# Designing an antibody Fv against molybdopterin synthase sulfur carrier subunit

The target is the molybdopterin synthase sulfur carrier subunit from Laurasiatheria: MVPRCQVEVLYFAKSAEITGIRSETISVPQEIKALQLWNEIETRHPRLADVRNQVIFAVRQEYVELGDQLLLLQSGDEIAIIPPISGG

The starting Fv, numbered sequentially along each chain: VH: QVQLVQSGAEVKETGESLNISCKVSGNSFTNYWISWVRQMPGNGLEWMGRIYLGDSDTNYRPSFQGHVTISADKSTSTAYLQWRSLKASDTAMYYCARGEGGDSSGEYDLGTLVIWGQGTMVTVSS VL: EIVMTQSPLTLPVTPGAPASISCRSSQSFKSKILLDFLDWYLQKPGQSPQLLIYLAKIRFSGVPDRFSGSGSGTDFTLKISRVEAEDVGVYYCMQTYEYSDFGQGTRLEIK

The predicted pose of the binder on its target:
């Protein structure tokens, strides 16, 4: 069983509007693929599906697109959700 | 489409008061920051401050704190930039710009200026 | 307070040639989540500024892919792979981490 950690998810721009919150702490596996992490977040906030294919994570100094990249997380890590922005 | 429409050009004298406006037209969501940006003649851009239309929470660049007042009217989706006593050095083009949505905390706003108004030229003679 | 310094201040370019504009901050402005809060704007002659790049590297919707942003920490670069006549104007970087601060601008000119 993969150990879990507590991470803080930060919602920027449209994702804050969709979720109605700026941040939350969630429990996730310490080893998790970026797409799987998104699926856990989307399960908590189903309307985030509206921005799924255009979202970028910011984790530990790197921008990470959703996909098979393996993330190695620690408790206290912050995950920024950056959806695309539009000019109107 | 969303547009920021600013009030018309102003010609004023030193010591007069002034209030210029920036109205958000189109879909009127009030969950956005509006920033004010100054451009003095022949010079670059200077960010002055911002206001959250949802609750009128404001942030000022320290050099502008106390010299201008930024305010908003949520019912008309309009932000204002106000001077109590104009100086000749206030002669400039003033832009408003809309940032990204969010709440008034500002901690998770990108600060990016996505939609820009057309500008308001303010000329102050001594 | 963070000071943003651009170079060069004037950049004459032959049409079709590449261009590169540097923006340097006096302090790193990565948040604890390590985002680079750095935008690039273009002000074409007689127009309001327009967004090109945000978060140092992300191209705004509708911006041609000849524009790209790179860098992190204190050193950032905007590149134009092939300059076109419509690219003439003044380019500004802006940090958005603590208050917002523009660089002094880089005037791109066709020679």
């Amino acid at each position: 069983m993969v150990p879990r950690c507590q991470v803080e998810v930060l919602y920027f721009a449209k994702s804050a509007e969709i979720t109605g919150i700026r941040s939350e702490t969630i429990s996730v596996p310490q080893e998790i693929k970026a797409l799987q992490l998104w699926n856990e977040i989307e399960t908590r906030h189903p309307r985030l599906a509206d921005v799924r294919n255009q979202v970028i994570f910011a984790v530990r100094q790197e921008y990470v697109e959703l996909g098979d990249q393996l993330l190695l997380l620690q408790s206290g890590d912050e995950i920024a959700i950056i959806p695309p922005i539009s000019g109107g | 489409q969303v547009q920021l429409v600013q009030s018309g050009a102003e010609v004023k004298e030193t010591g007069e008061s002034l209030n210029i406006s920036c109205k958000v037209s189109g879909n009127s969501f009030t969950n956005y920051w509006i920033s004010w940006v100054r451009q003095m003649p022949g010079n670059g851009l200077e960010w002055m401050g911002r206001i959250y239309l949802g609750d009128s929470d404001t942030n000022y660049r320290p050099s502008f704190q106390g010299h201008v007042t930024i305010s908003a009217d949520k019912s008309t989706s309009t932000a204002y930039l106000q001077w109590r006593s104009l100086k000749a050095s206030d002669t400039a083009m003033y832009y408003c710009a809309r940032g990204e949505g969010g709440d008034s905390s500002g901690e998770y706003d990108l600060g990016t200026l996505v939609i820009w108004g057309q500008g308001t030229m303010v000329t102050v003679s001594s | 307070e963070i000071v943003m310094t651009q170079s060069p201040l004037t950049l004459p370019v032959t049409p079709g040639a590449p261009a590169s504009i540097s923006c340097r901050s006096s302090q790193s402005f990565k948040s604890k989540i390590l985002l680079d809060f750095l935008d690039w704007y273009l002000q074409k002659p007689g127009q309001s500024p327009q967004l090109l790049i945000y978060l140092a590297k992300i191209r705004f919707s509708g911006v041609p892919d000849r524009f790209s942003g790179s860098g992190s920490g204190t050193d950032f670069t905007l590149k134009i792979s092939r300059v076109e006549a419509e690219d003439v104007g003044v380019y500004y970087c802006m940090q958005t981490y603590e208050y917002s601060d523009f660089g002094q601008g880089t005037r791109l000119e066709i020679k």

All structures and binding outcomes here are computed predictions, not experimental measurements.

## 1. VL Tyr54 to Thr

Per the model, VL Tyr54 to Thr probably impairs recognition of the target. This framework tyrosine packs against target Ile85 and hydrogen-bonds to its backbone. Threonine is likely too short to do either, and the complex has no reliable predicted placement.

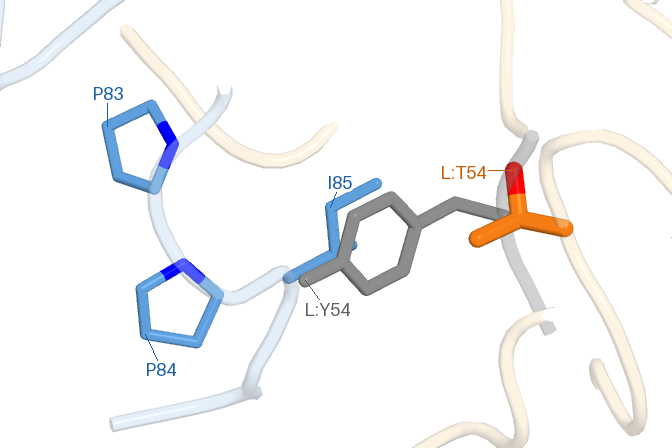
VL Tyr54 to Thr near target Pro83, Pro84 and Ile85, with the old side chain gray, the new one orange and target residues blue. These views use one predicted model apiece and draw its polar contacts as dashes; the text goes by what most predictions agree on, which may be fewer bonds.

## 2. VL Asp36 to Leu and VL Ile58 to Phe

Carrying VL Asp36 to Leu and VL Ile58 to Phe, the Fv is predicted to bind far more strongly than the starting design. In CDR-L1, Asp36 has no stable contact, whereas leucine lies against target Gln61 and Tyr63. In CDR-L2, Phe58 keeps target Ile56 and exchanges Ile82 for Tyr63.

The binder shifts, and VL Ser31 gains a hydrogen bond to target Glu78. Surrounding the target's Tyr63 ring with nonpolar groups plausibly helps, though the two edits' shares are unknown. Both are carried forward.

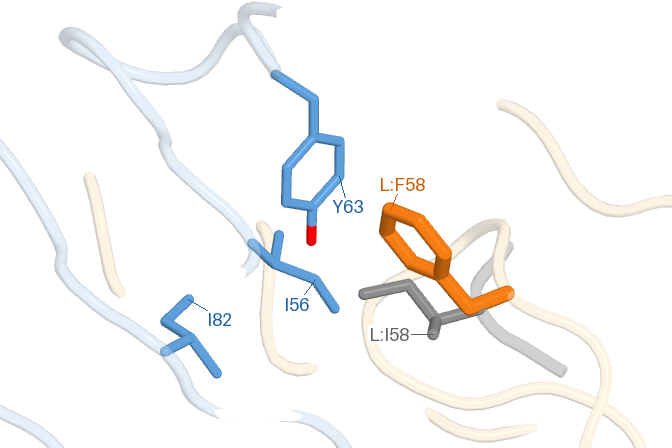
VL Ile58 to Phe with target Ile56, Tyr63 and Ile82.

## 3. VH Ser105 to Arg and VL Ile33 to Val

Predicted binding with VH Ser105 to Arg and VL Ile33 to Val worsens. Neither residue at VH 105, in CDR-H3, engages the target steadily. VL Ile33 packs against target Leu10, Arg60, Glu78 and Ala80, and its backbone bonds to Glu78. Valine meets only Leu10 and Phe12, and VL Ser31 and Lys32 also lose their bonds to Glu78. The shorter side chain may anchor CDR-L1 less well.

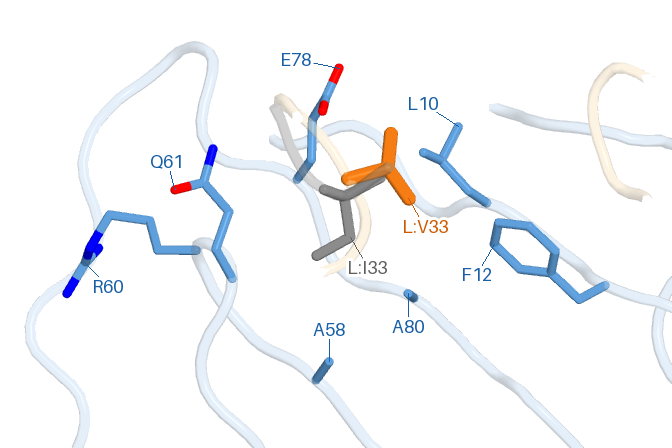
VL Ile33 to Val with target Leu10, Phe12, Arg60, Glu78 and Ala80.

## 4. VL Ser31 to Gly and VL Leu34 to Ile

In this model, VL Ser31 to Gly with VL Leu34 to Ile appears to leave the Fv worse at binding. Glycine lacks the hydroxyl that bonds to target Glu78 and only grazes Gln61, while Ile34 loses leucine's faint contact with target Phe12. VL Lys32 also releases Glu78, again suggesting a looser CDR-L1.

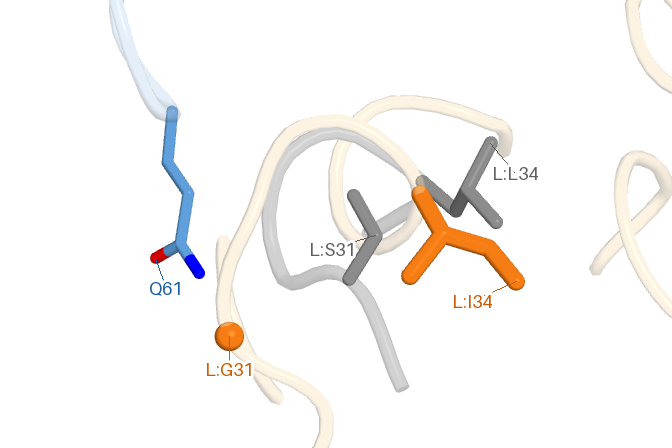
VL Ser31 to Gly and Leu34 to Ile near target Gln61, with the old binder laid onto the new pose.

## 5. VH Ile115 to Val and VL Phe60 to Val

The model indicates that VH Ile115 to Val with VL Phe60 to Val probably weakens recognition. VH 115 gives up a marginal contact with target Gly87, and VL 60, in CDR-L2, moves from Gly87 to Ile85 and Ser86. The smaller side chains may seat the Fv differently on the target's C-terminal tail, since the pose changes and the VL Ser31 and Lys32 bonds to target Glu78 disappear.

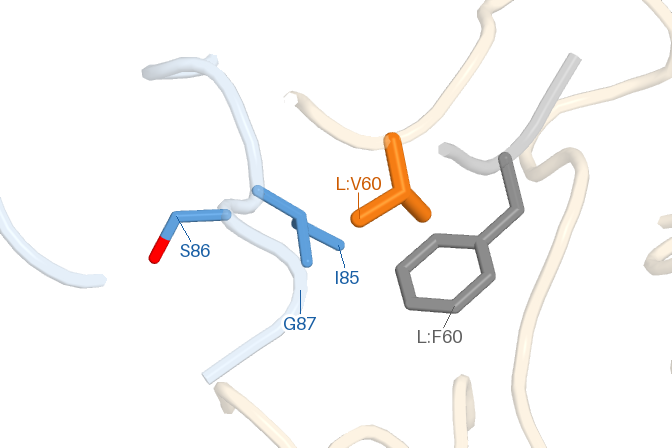
VL Phe60 to Val with target Ile85, Ser86 and Gly87.

## 6. VH Asp103 to Gln and VH Leu110 to Pro

With VH Asp103 to Gln and VH Leu110 to Pro, the Fv is expected to bind about as well as the running best. Leu110 covers target Phe12, Ile82 and Ile85, while proline merely brushes Ala13. Gln103 adds packing and a backbone hydrogen bond to target Glu17, where aspartate has no lasting contact. Gain and loss within CDR-H3 may cancel, and neither edit is kept.

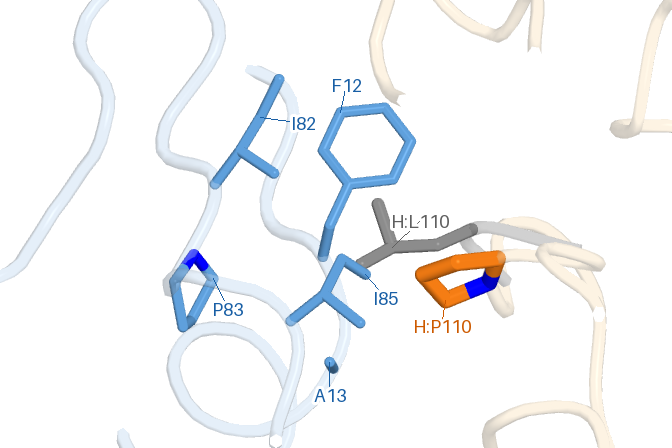
VH Leu110 to Pro with target Phe12, Ala13, Ile82 and Ile85.

## 7. VL Leu36 to Phe and VL Lys57 to Ile

Modelled binding with VL Leu36 to Phe and VL Lys57 to Ile declines. Phe36 retains target Gln61 and Tyr63 and adds Ala58, and Ile57, in CDR-L2, meets Tyr63 as lysine does. VL Ile33 loses target Arg60, but the contacts offer no clear explanation.

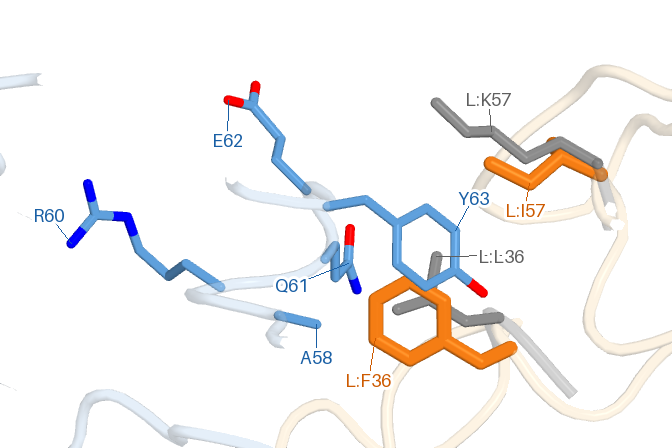
VL Leu36 to Phe and Lys57 to Ile with target Ala58, Gln61, Glu62 and Tyr63.

## 8. VH Glu100 to Val and VL Phe37 to Met

VH Glu100 to Val with VL Phe37 to Met appears, in this model, to make a poorer binder. Both residues at VH 100, in CDR-H3, pack against target Ile85. VL Phe37, in CDR-L1, spans target Phe12 and Ile82, but methionine keeps only Phe12. A rigid ring may bridge this nonpolar patch better than a flexible chain, although the VH edit could also contribute.

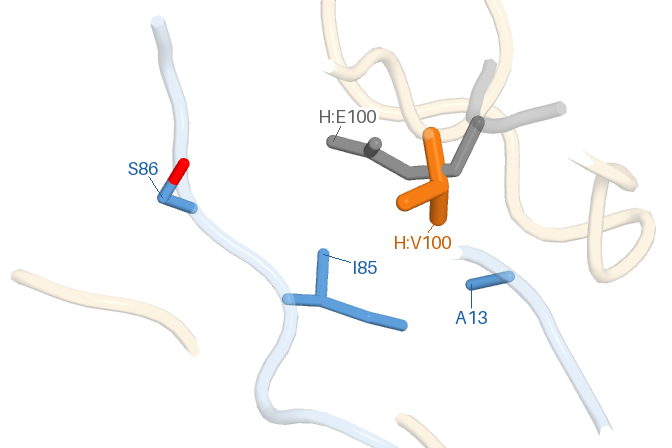
VH Glu100 to Val with target Ala13, Ile85 and Ser86.

## 9. VH Gly102 to Pro and VH Leu110 to Pro

Per the model, VH Gly102 to Pro with VH Leu110 to Pro probably impairs recognition. Pro102 loses glycine's light touch on target Glu17, and Pro110 keeps Ile85 but not Phe12 or Ile82. The binder moves, and VL Ser31 lets go of target Glu78. Because Pro110 is tolerated in design 6, the cost may come from restricting the backbone at VH 102 or from lacking VH Gln103.

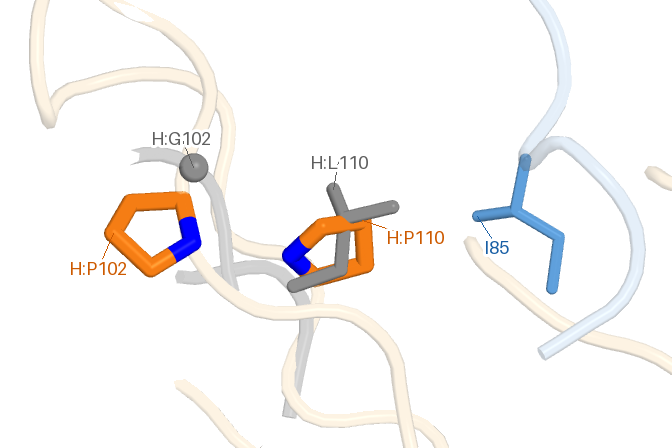
VH Leu110 to Pro and Gly102 to Pro near target Ile85, with the old binder laid onto the new pose.

## 10. VL Leu36 to Ile and VL Tyr54 to Arg

Carrying VL Leu36 to Ile and VL Tyr54 to Arg, the Fv is predicted to be a much weaker binder than the running best. The original residues rest on target Gln61 and Tyr63, and on Ile85, respectively. The edited Fv cannot be placed with confidence. Design 1 points to the missing tyrosine, and a charge would poorly suit this nonpolar site, but Ile36 may add to the loss.

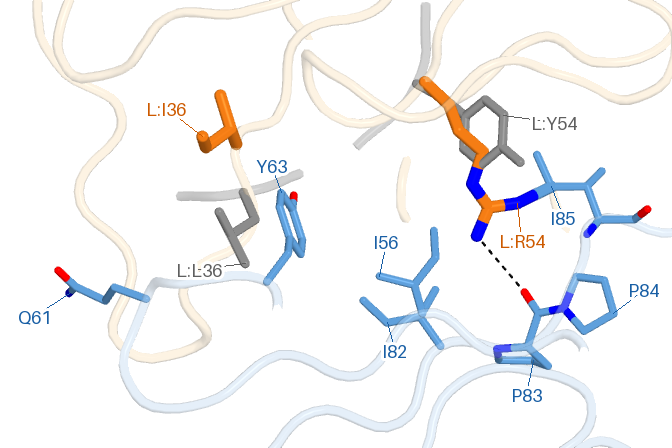
VL Tyr54 to Arg and Leu36 to Ile with target Gln61, Tyr63, Ile82 and Ile85.

## 11. VH Val114 to Arg and VL Phe37 to Gln

Computed binding with VH Val114 to Arg and VL Phe37 to Gln worsens sharply. Where valine in CDR-H3 skims the target's tail, arginine packs against Ile85 and bonds to the Ser86 backbone. Polar Gln37, however, abandons target Phe12 and Ile82. The pose shifts, and VL Ser31 and Lys32 lose their bonds to target Glu78. As in design 8, removing the ring is a plausible cause, though it is not isolated.

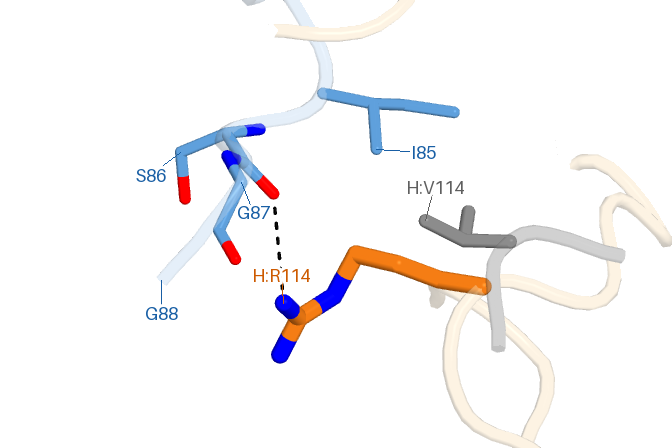
VH Val114 to Arg with target Ile85, Ser86, Gly87 and Gly88.

## 12. VL Ser31 to Tyr

In this model, VL Ser31 to Tyr appears to leave the Fv better at binding. Serine's hydrogen bond to target Glu78 gives way to a ring lying across Glu8, Leu10 and Glu78. VL Ile33 gains target Ile79 and VL Leu34 gains Leu10, although VH Leu110 loses Phe12. Broad packing on these strands seems worth more than the small polar contact. The edit joins the running best.

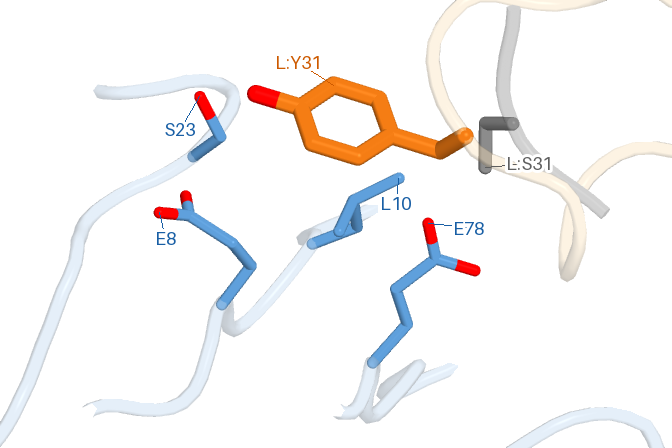
VL Ser31 to Tyr with target Glu8, Leu10, Ser23 and Glu78.

## 13. VL Tyr31 to Ser and VL Phe58 to Ile

According to the model, VL Tyr31 to Ser with VL Phe58 to Ile probably impairs recognition severely. The pose changes, and Ser31 replaces none of the ring's packing on target Glu8, Leu10 and Glu78. Ile58 still reaches target Ile56 and Tyr63. The drop exceeds that expected from simply undoing design 12, suggesting that Phe58 offers a fit that isoleucine does not.

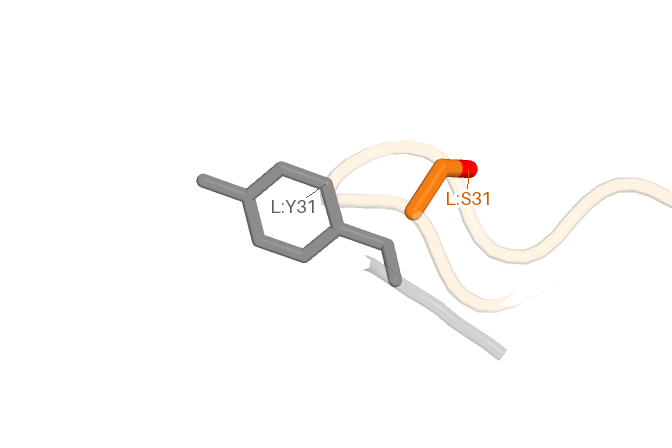
VL Tyr31 to Ser, with the old binder laid onto the new pose and no target residue close enough to draw.

## 14. VL Tyr31 to Ser and VL Phe58 to Asn

With VL Tyr31 to Ser and VL Phe58 to Asn, the Fv is probably a far weaker binder than the running best, by prediction. Ser31 recovers its bond to target Glu78 but not the tyrosine's packing. Asn58 scarcely reaches target Ile56 and Tyr63, consistent with a small polar amide being ill suited to that surface.

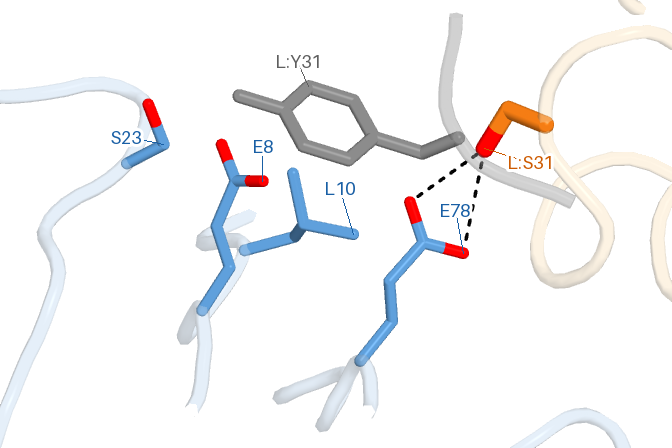
VL Tyr31 to Ser with target Glu8, Leu10, Ser23 and Glu78.

## 15. VH Glu107 to Tyr and VH Leu110 to Tyr

Predicted binding with VH Glu107 to Tyr and VH Leu110 to Tyr improves. In CDR-H3, Glu107 has no steady partner, and Tyr107 only grazes target Arg22. Leu110 by now packs against target Ile82 alone, whereas Tyr110 covers Phe12, Ala13, Ile82 and Ile85 and hydrogen-bonds to the backbone of Pro83 and Ile85.

VH Glu100 also trades packing on target Ile85 for a backbone-to-backbone bond with Ser86. Tyr110 is the likelier contributor, since a hydroxyl-bearing ring suits nonpolar side chains bordered by exposed backbone, but it is not tested alone. Both edits are retained.

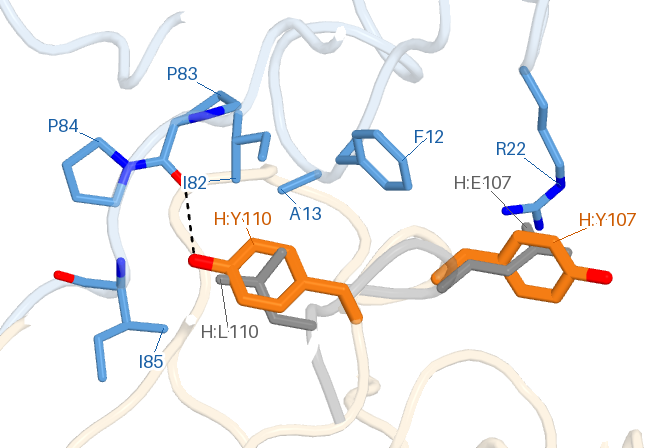
VH Leu110 to Tyr and Glu107 to Tyr with target Phe12, Ala13, Arg22, Ile82, Pro83 and Ile85.

## 16. VH Gly101 to Ala and VL Phe58 to Met

In this model, VH Gly101 to Ala with VL Phe58 to Met appears to reduce binding. Ala101 loses glycine's slight contact with target Ser86, and the backbone bonds from VH Glu100 to Ser86 and from VH Ser104 to target Glu17 vanish. Met58 keeps target Ile56 and Tyr63, and VL Lys57 gains a salt bridge to target Glu62. A disturbed CDR-H3 or the missing ring could outweigh that gain.

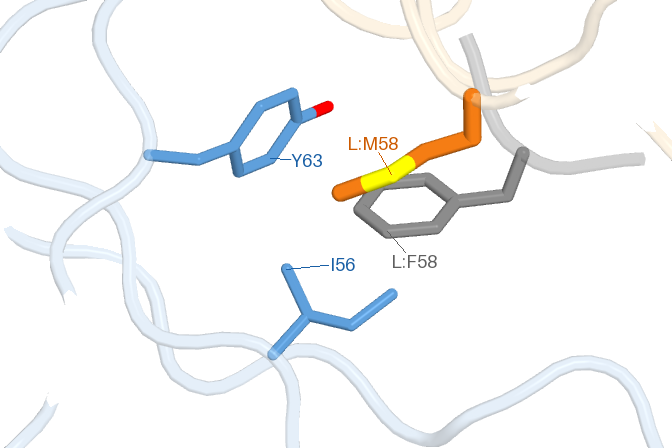
VL Phe58 to Met with target Ile56 and Tyr63.

## 17. VL Tyr31 to Ile and VL Phe58 to Ile

Per the model, VL Tyr31 to Ile with VL Phe58 to Ile probably weakens recognition. Ile31 keeps target Leu10 and Glu78 but misses Glu8, and Ile58 keeps target Ile56 but misses Tyr63. VH Glu100 also loses its backbone bond to target Ser86. Hydrophobicity alone seems insufficient without the reach of the rings.

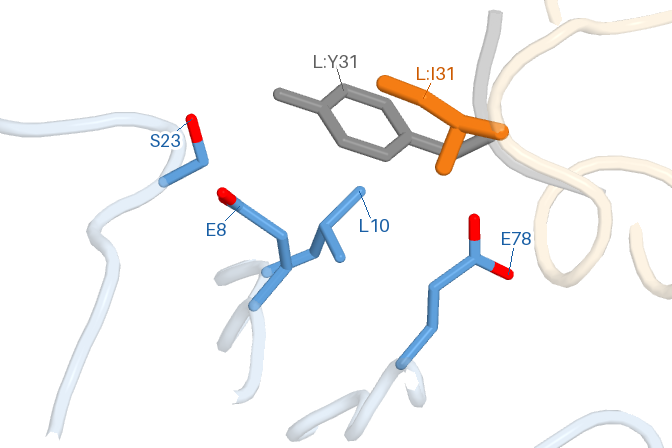
VL Tyr31 to Ile with target Glu8, Leu10, Ser23 and Glu78.

## The final design

Design 15 is the overall best, combining VL Tyr31, Leu36 and Phe58 with VH Tyr107 and Tyr110. It is predicted to bind far better than the starting Fv, with a confidently modelled interface.

Its sequence is: VH: QVQLVQSGAEVKETGESLNISCKVSGNSFTNYWISWVRQMPGNGLEWMGRIYLGDSDTNYRPSFQGHVTISADKSTSTAYLQWRSLKASDTAMYYCARGEGGDSSGYYDYGTLVIWGQGTMVTVSS VL: EIVMTQSPLTLPVTPGAPASISCRSSQSFKYKILLLFLDWYLQKPGQSPQLLIYLAKFRFSGVPDRFSGSGSGTDFTLKISRVEAEDVGVYYCMQTYEYSDFGQGTRLEIK

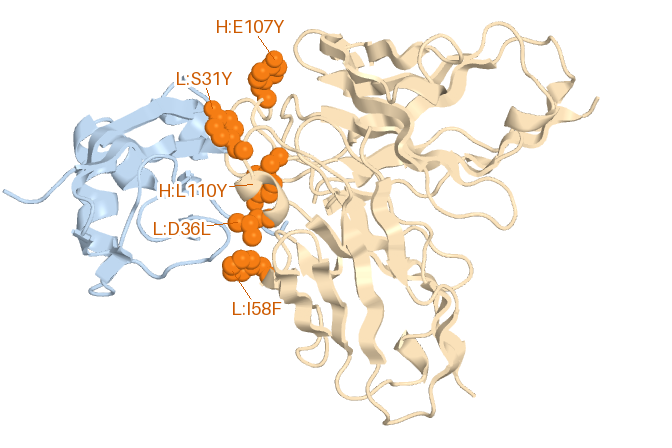
The final complex, with the target pale blue, the binder pale orange and side chains that differ from the start as orange spheres.

## What the predictions favor

The predictions favor aromatic coverage of target Phe12, Ile82 and Ile85, supplied by VH Tyr110, VL Phe37 and VL Tyr54, with VH Tyr110 also bonding to the target backbone. Around target Ile56, Gln61 and Tyr63, they favor VL Phe58 and Leu36. On the strands bearing target Glu8, Leu10 and Glu78, they favor a broad ring at VL 31 and isoleucine at VL 33, with CDR-L1 backbone bonds to Glu78. CDR-H3 adds polar contacts to target Lys14, Glu17 and Ser86.

The changes to avoid, mostly inferred from paired edits, are replacing the interface rings with small, polar or flexible side chains, shortening VL Ile33, and substituting VH Gly101 or Gly102. Extra bulk or a new polar contact does not by itself ensure better predicted binding.